Redesigning a minibinder against a UPF0033 domain-containing protein

The target was a UPF0033 domain-containing protein from Rhodospirillales.

Target sequence: MTEQNNYSLDITADVCPMTFVRAKLLIEKMSPGQLAEIRLKGMEPLINVPRSLAELGHEIVSIQAEDGAATDGPHRLVVRKK

Starting binder: SPEEEEEKKKIKNMIPMVKEFLKKVKGKKGSKEAKIVLRQLKNHIDNLKSKGYDADELEKEFEKLLD

This is the structural model for those sequences.
């Protein structure tokens, strides 16, 4: 049994819509059921990226602030491709 | 103001990248991806207007993307 579905992306330096574009391009490389971890920050990306991926039908598994992060600071989004 | 001009420049720099993305989804003009990207860019332009900034040039650029 092999678990090598390590898709990750850091978009903390991006603003919408480029945050969404980069996230979508990552997910396009994946197979259904695989997980991606996306590091993001900022009030707009934290709202827009998970919402937009959900609109496309993907599962938002979790969104967790990094230790010590402000409300709009770095978070780790885990999304499952459907 | 210097802040207004910097914010307008950031949005203007997004346009070529959005245009390239829209080309990749050509044939899916009504796709959810295209609608999402256009909505987010429009929100940036609307935010300029909400601050009282001049968004006329950027609105014209945005309309060209809808063609």
């Amino acid at each position: 049994m092999t678990e090598q579905n390590n898709y990750s992306l850091d978009i903390t330096a991006d603003v919408c819509p480029m945050t969404f574009v980069r996230a979508k391009l990552l997910i396009e490389k994946m197979s259904p059921g695989q997980l991606a971890e996306i590091r993001l920050k900022g009030m707009e990306p934290l709202i827009n990226v998970p919402r937009s991926l959900a609109e496309l039908g993907h599962e938002i598994v979790s969104i967790q602030a990094e230790d010590g992060a402000a409300t709009d600071g770095p978070h780790r989004l885990v999304v499952r491709k459907k | 103001s210097p802040e207004e001009e910097e914010e307008k420049k950031k949005i203007k720099n997004m346009i070529p990248m959005v245009k390239e993305f829209l080309k990749k989804v050509k044939g899916k003009k009504g796709s959810k991806e295209a609608k999402i990207v256009l909505r987010q860019l429009k929100n940036h332009i609307d935010n300029l207007k909400s601050k009282g900034y001049d968004a006329d040039e950027l609105e014209k650029e945005f309309e060209k993307l809808l063609d």

Nothing here was measured; all structures and binding effects are computational predictions.

The first design made the change K32G in the binder's second helix, where the lysine lay against target L56. Its predicted binding was weaker than that of the starting binder, which remained the current lead. No reliable binding pose emerged. Glycine removes the side chain and tends to loosen a helix, and either could have mattered.

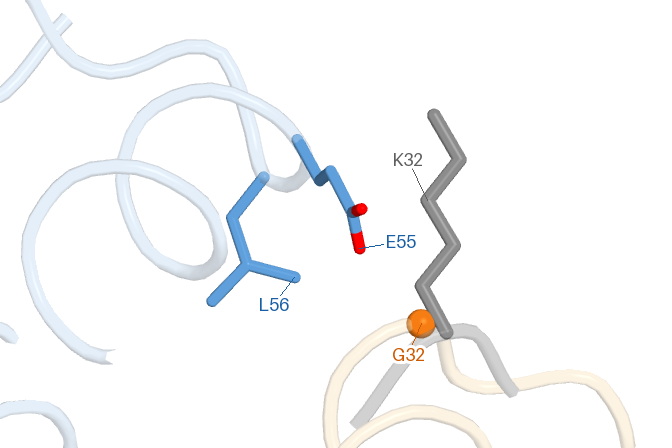
K32G near target E55 and L56, with the old side chain gray, the new residue orange and target residues blue. In every panel, a dashed line is a polar contact in that particular model; only those that persist from model to model count as bonds in the text.

Next came K32R+R39W, replacing the same lysine and an arginine that formed a salt bridge with target E55 but sat near the like-charged target R51. Following these changes, the target was expected to be bound less well. The binder could not be placed with confidence, and neither change could be blamed separately.

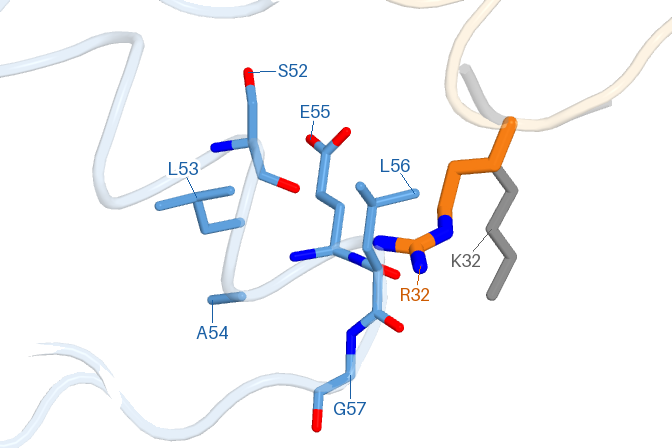
K32R beside the target stretch from S52 to G57.

Q40S shortened a second-helix glutamine that touched target C16 and P17 and hydrogen-bonded to target S52. Swapping in serine left a weaker predicted binder, with no dependable pose. Serine was probably too short to reach across this patch.

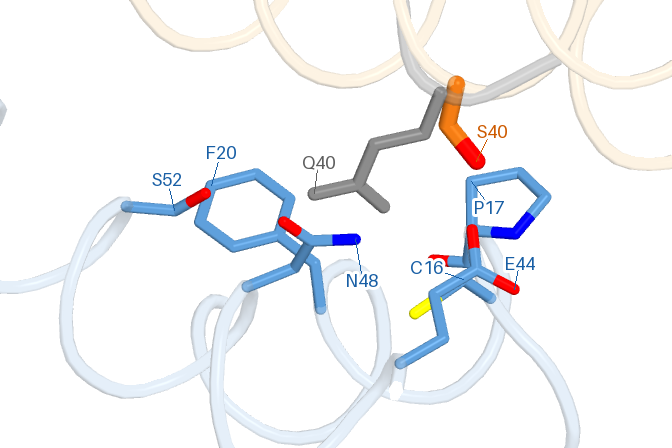
Q40S with target C16, P17, F20 and S52.

F21D+K32R altered both helices: binder F21 rested on target V21 and K24, and binder K32 on target L56. With this pair, the binder was predicted to bind far more weakly. Its placement was uncertain, but putting a charge where an aromatic ring had packed was a plausible cause.

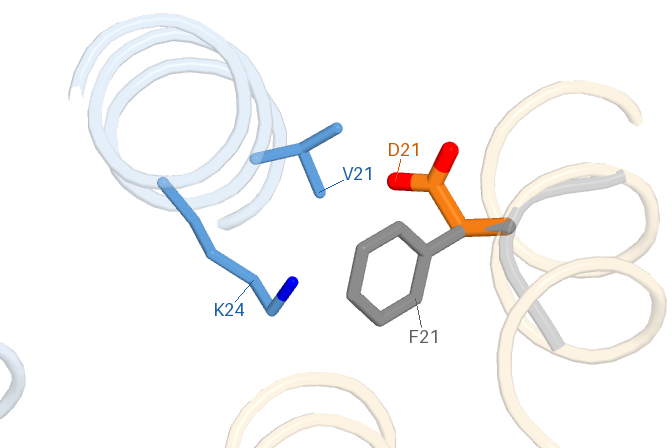
F21D with target V21 and K24.

I36E replaced a second-helix isoleucine nestled against target F20, S52 and L56. Computed binding was about level with the current lead's. The binder shifted, leaving E36 without a steady partner and losing its salt bridge to target E55 and hydrogen bond to target S52. Meanwhile binder M14, M17 and F21 picked up target M18, R22 and F20, respectively, so the first helix may have compensated. The change was not kept.

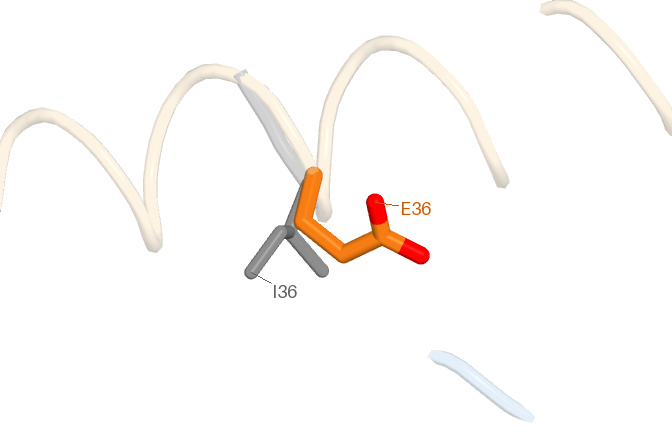
I36E, with no target residue close enough to draw.

I36R put the opposite charge in place of that same packed isoleucine. The target was then expected to be bound far less well, and no convincing pose appeared. Since glutamate had been tolerated, losing isoleucine seemed an insufficient explanation; arginine's length or positive charge may have been the difficulty.

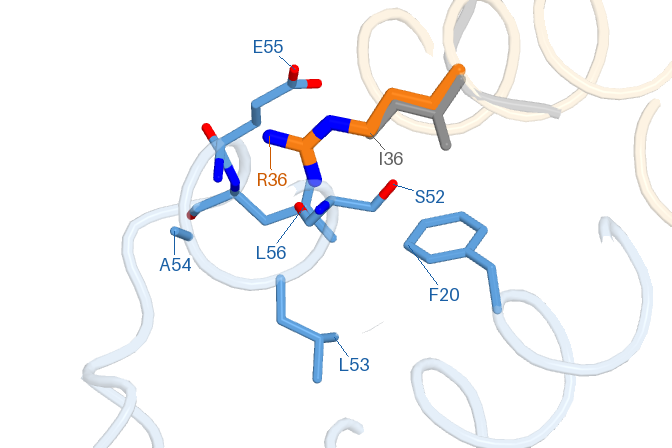
I36R with target F20, S52, E55 and L56.

K32F offered target L56 an aromatic ring in place of the binder's lysine. The swap gave a weaker binder in the prediction, without a settled pose. As both glycine and phenylalanine fell short, the position may have suited a flexible, polar side chain.

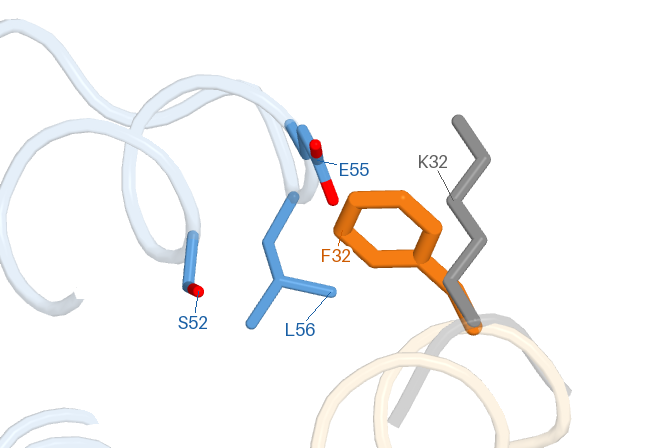
K32F with target S52, E55 and L56.

V18I+R39Y changed a first-helix valine that only grazed target P17, along with the arginine paired with target E55. The binder was modelled to bind about as strongly as before. Binder I18 and M14 met target M18, binder F21 reached target F20, and binder K24 reached target L25. However, binder Y39 had no lasting contact and I36 lost its packing. Gains and losses apparently cancelled, and the pair was dropped.

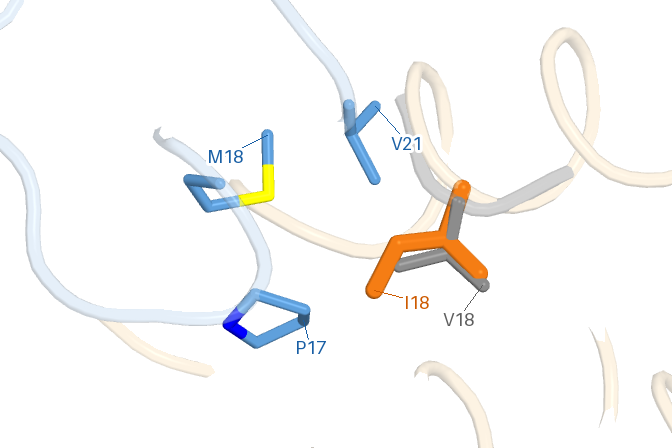
V18I with target P17, M18 and V21.

In M14R+V37L, the outgoing first-helix methionine had brushed target V15, C16 and P17, while the second-helix valine had sat against target P17 and F20. Predicted binding was weaker than the current lead's. With no trustworthy pose, the added charge and the added bulk both remained possible causes.

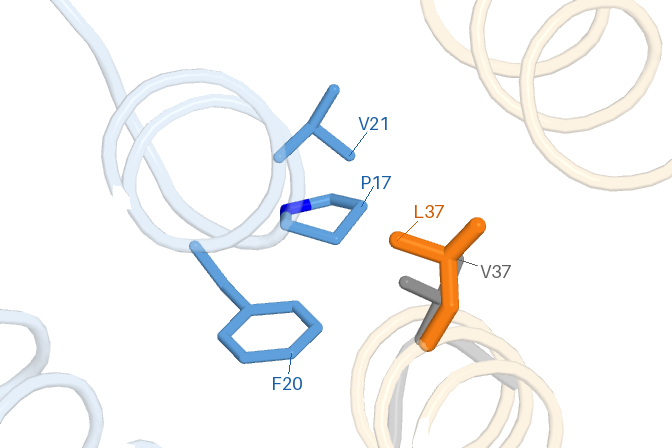
V37L with target P17, F20 and V21.

V18F enlarged the binder valine at the edge of target P17. After this change, the target was predicted to be held less tightly. The pose was unresolved; perhaps a rigid ring crowded a space that had accepted isoleucine.

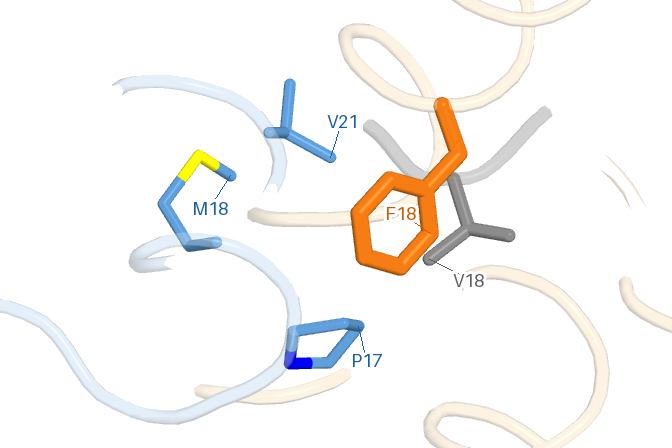
V18F with target P17, M18 and V21.

Q40L returned to the glutamine that contacted target C16, P17 and S52. Introducing leucine left an about equally good predicted binder. It kept target C16 and P17 and added F20 and N48, while binder M14 gained target V15 and M18, and binder L41 gained target P17. The extra packing may only have repaid the lost hydrogen bond, and the current lead stayed.

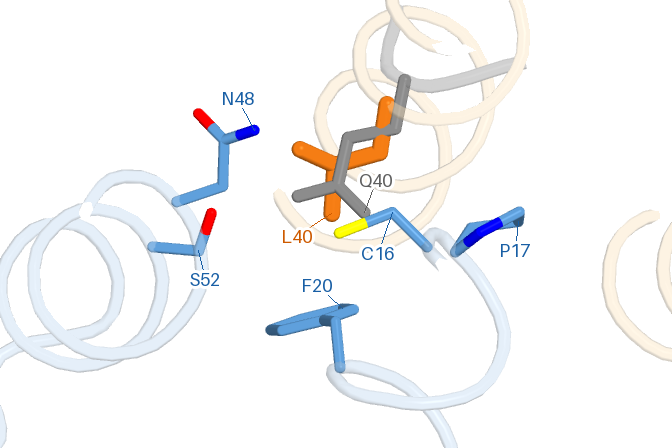
Q40L with target C16, P17, F20, N48 and S52.

F21D, now alone, removed the ring lying on target V21 and K24. The binder was computed to bind far more weakly and had no well-defined pose. This change was therefore enough for a large loss without K32R, probably because aspartate cannot cover a valine and the hydrocarbon stem of a lysine.

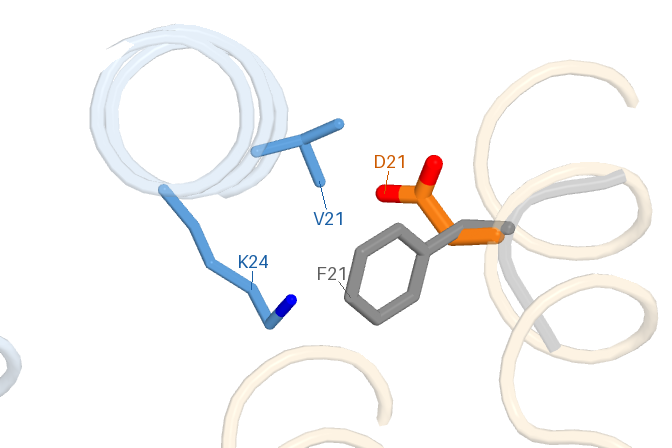
F21D beside target V21 and K24.

Q40M put methionine in place of the glutamine beside target C16, P17 and S52. Predicted binding was stronger than that of the current lead. Methionine touched target C16, P17, F20 and N48, just as leucine had, and binder M17 gained target P17. The shared partners did not explain the difference, though an unbranched, flexible chain may have fitted them better. This design became the current lead.

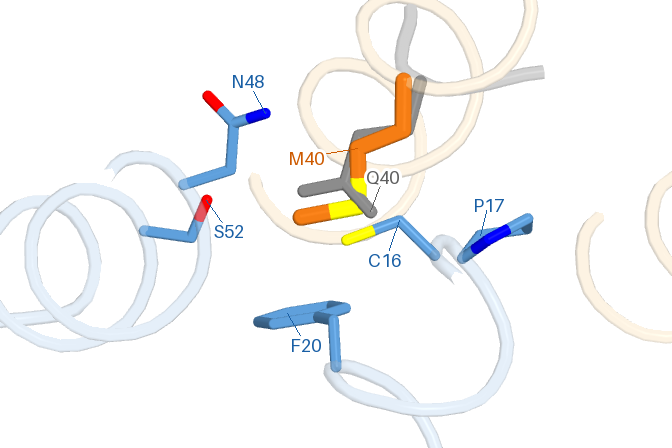
Q40M with target C16, P17, F20, N48 and S52.

On that background, E5R+E33D changed a first-helix glutamate with no regular target contact and a second-helix glutamate lying against target K24 and L56. The target was expected to be bound less well. Binder D33 kept target L56 and formed a salt bridge with target K24, but approached the like-charged target E28. Binder K24 gained target L25 and a salt bridge to target E28, while binder M17 lost target P17. Repulsion and lost packing may have outweighed the new ion pairs, although E5R could also have contributed.

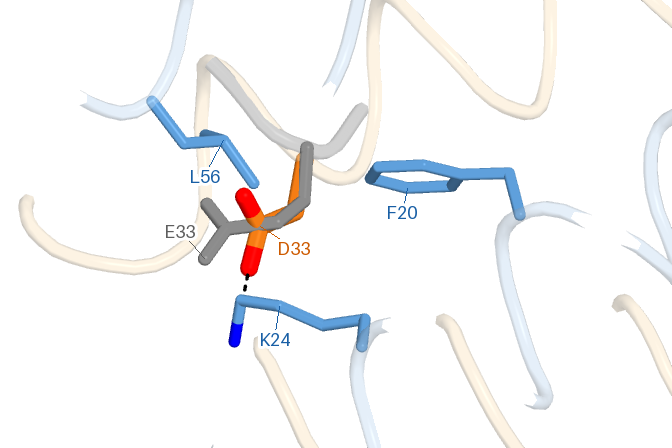
E33D with target F20, K24 and L56.

E33H replaced the same glutamate against target K24 and L56. Swapping in histidine made a stronger predicted binder, and the change joined Q40M in the current lead. Its partners were unchanged; a largely neutral ring may have packed better while avoiding negative charge near target E28.

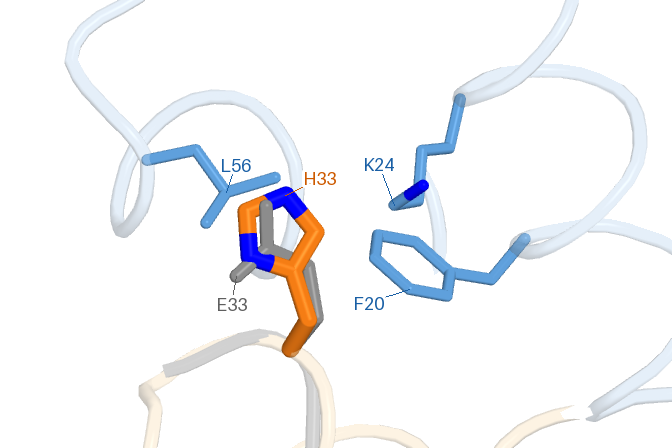
E33H with target F20, K24 and L56.

M17Q+K26E altered a first-helix methionine touching target P17 and M18, and a loop lysine with no steady partner on the target. With both, the binder was predicted to bind more strongly, and both were carried forward. The pose moved: binder Q17 kept target M18, and binder M14, E20 and F21 gained target M18, L25 and F20, respectively. Binder K32, H33 and I36 correspondingly lost target L56, K24 and F20. Closer engagement of the first helix may have helped, but neither change could be credited alone.

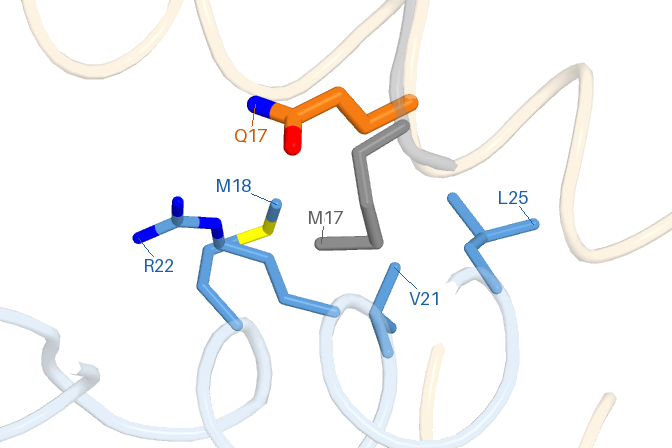
M17Q with target M18, V21, R22 and L25.

K28P replaced a lysine near the start of the binder's second helix that made no consistent target contact. Computed binding was stronger than the current lead's, so this design took its place. Proline made no steady contact either, leaving the gain unexplained at that site. It may have stiffened the entry into the helix.

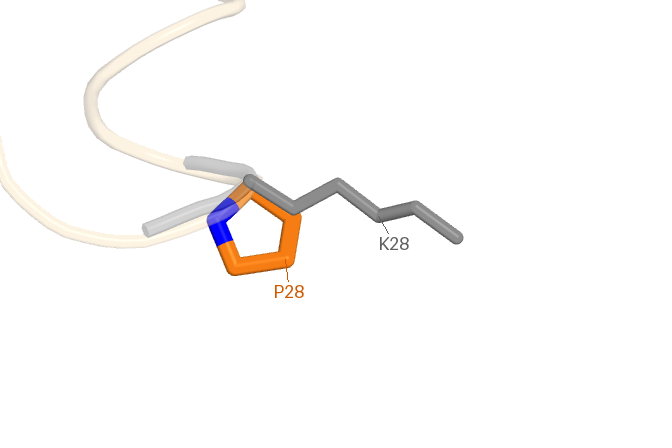
K28P, with no target residue near enough to show.

V37A+H44S trimmed two second-helix residues: the valine, now against target P17 and V21, and a histidine hydrogen-bonded to the backbone of target C16. Following these changes, the target was predicted to be bound far less well, with no credible pose. Shorter side chains probably gave up both interactions, though their separate costs were unknown.

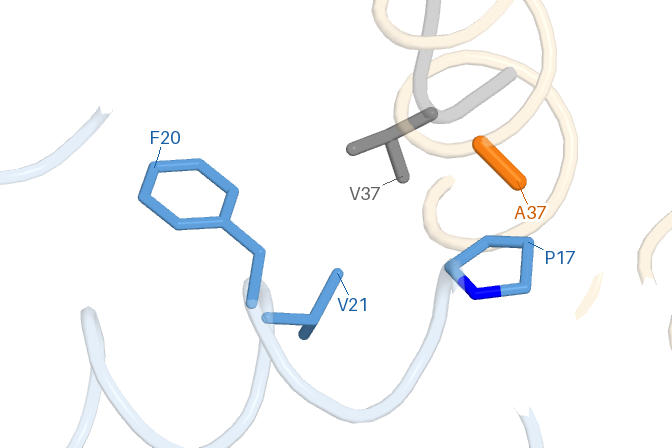
V37A with target P17, F20 and V21.

M14G removed the binder side chain leaning on target M18. Putting in glycine left a far weaker predicted binder. G14 scarcely reached target M18, and the pose shifted. Binder K10 found target V15 and binder K32 engaged target E55, but binder Q17, E20 and F21 lost target M18, L25 and F20, respectively. The methionine probably helped seat the first helix, which glycine may also have destabilized.

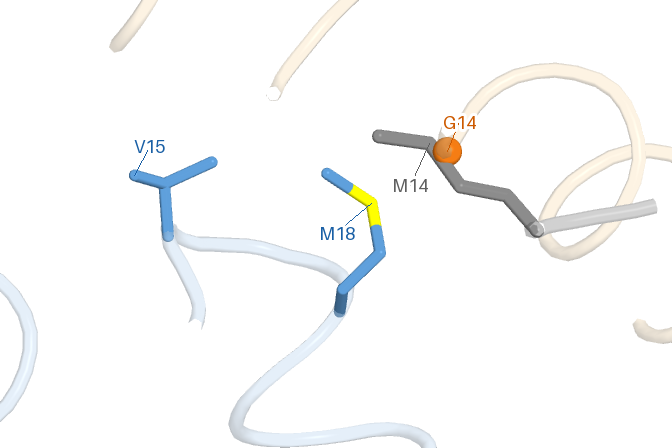
M14G with target V15 and M18.

The best design overall carried M17Q+K26E+K28P+E33H+Q40M. It had a confidently modelled interface and was predicted to bind far better than the starting binder.

Final binder: SPEEEEEKKKIKNMIPQVKEFLKKVEGPKGSKHAKIVLRMLKNHIDNLKSKGYDADELEKEFEKLLD

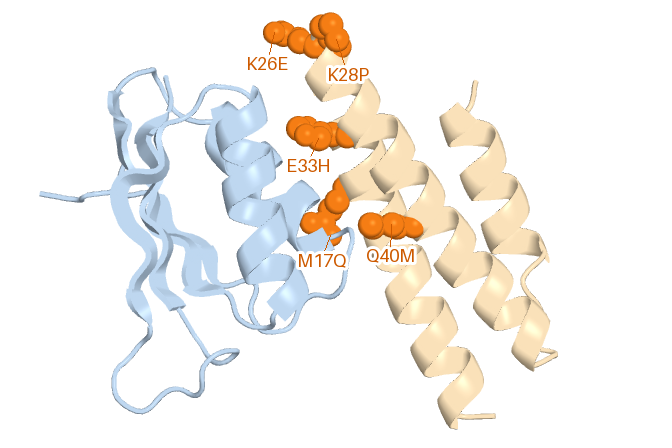
The final complex, with the target pale blue, the binder pale orange and side chains differing from the start as orange spheres.

The predictions favored a binder that covered the target's C16 and P17 loop and the adjoining M18, F20 and V21 with mostly nonpolar side chains. On the binder's first helix, that meant methionine at 14 against target M18 and an aromatic ring at 21 against target F20, V21 and K24. Polar residues could flank them, with binder Q17 on target M18 and R22, and binder E20 on target L25.

On the second helix, they favored valine at 37, flexible methionine at 40 and histidine at 44 reaching the target C16 backbone, although 37 and 44 were never changed alone. Histidine suited position 33 better than an acid, ending against target F20, S52 and L56 with a hydrogen bond to target E55, which also paired with binder K32. Away from the interface, proline was preferred at 28. The binder choices to avoid were glycine at 14 or 32, aspartate at 21, phenylalanine at 18 or 32, arginine at 36 and serine at 40. Extra contacts, even salt bridges, did not by themselves ensure better predicted binding.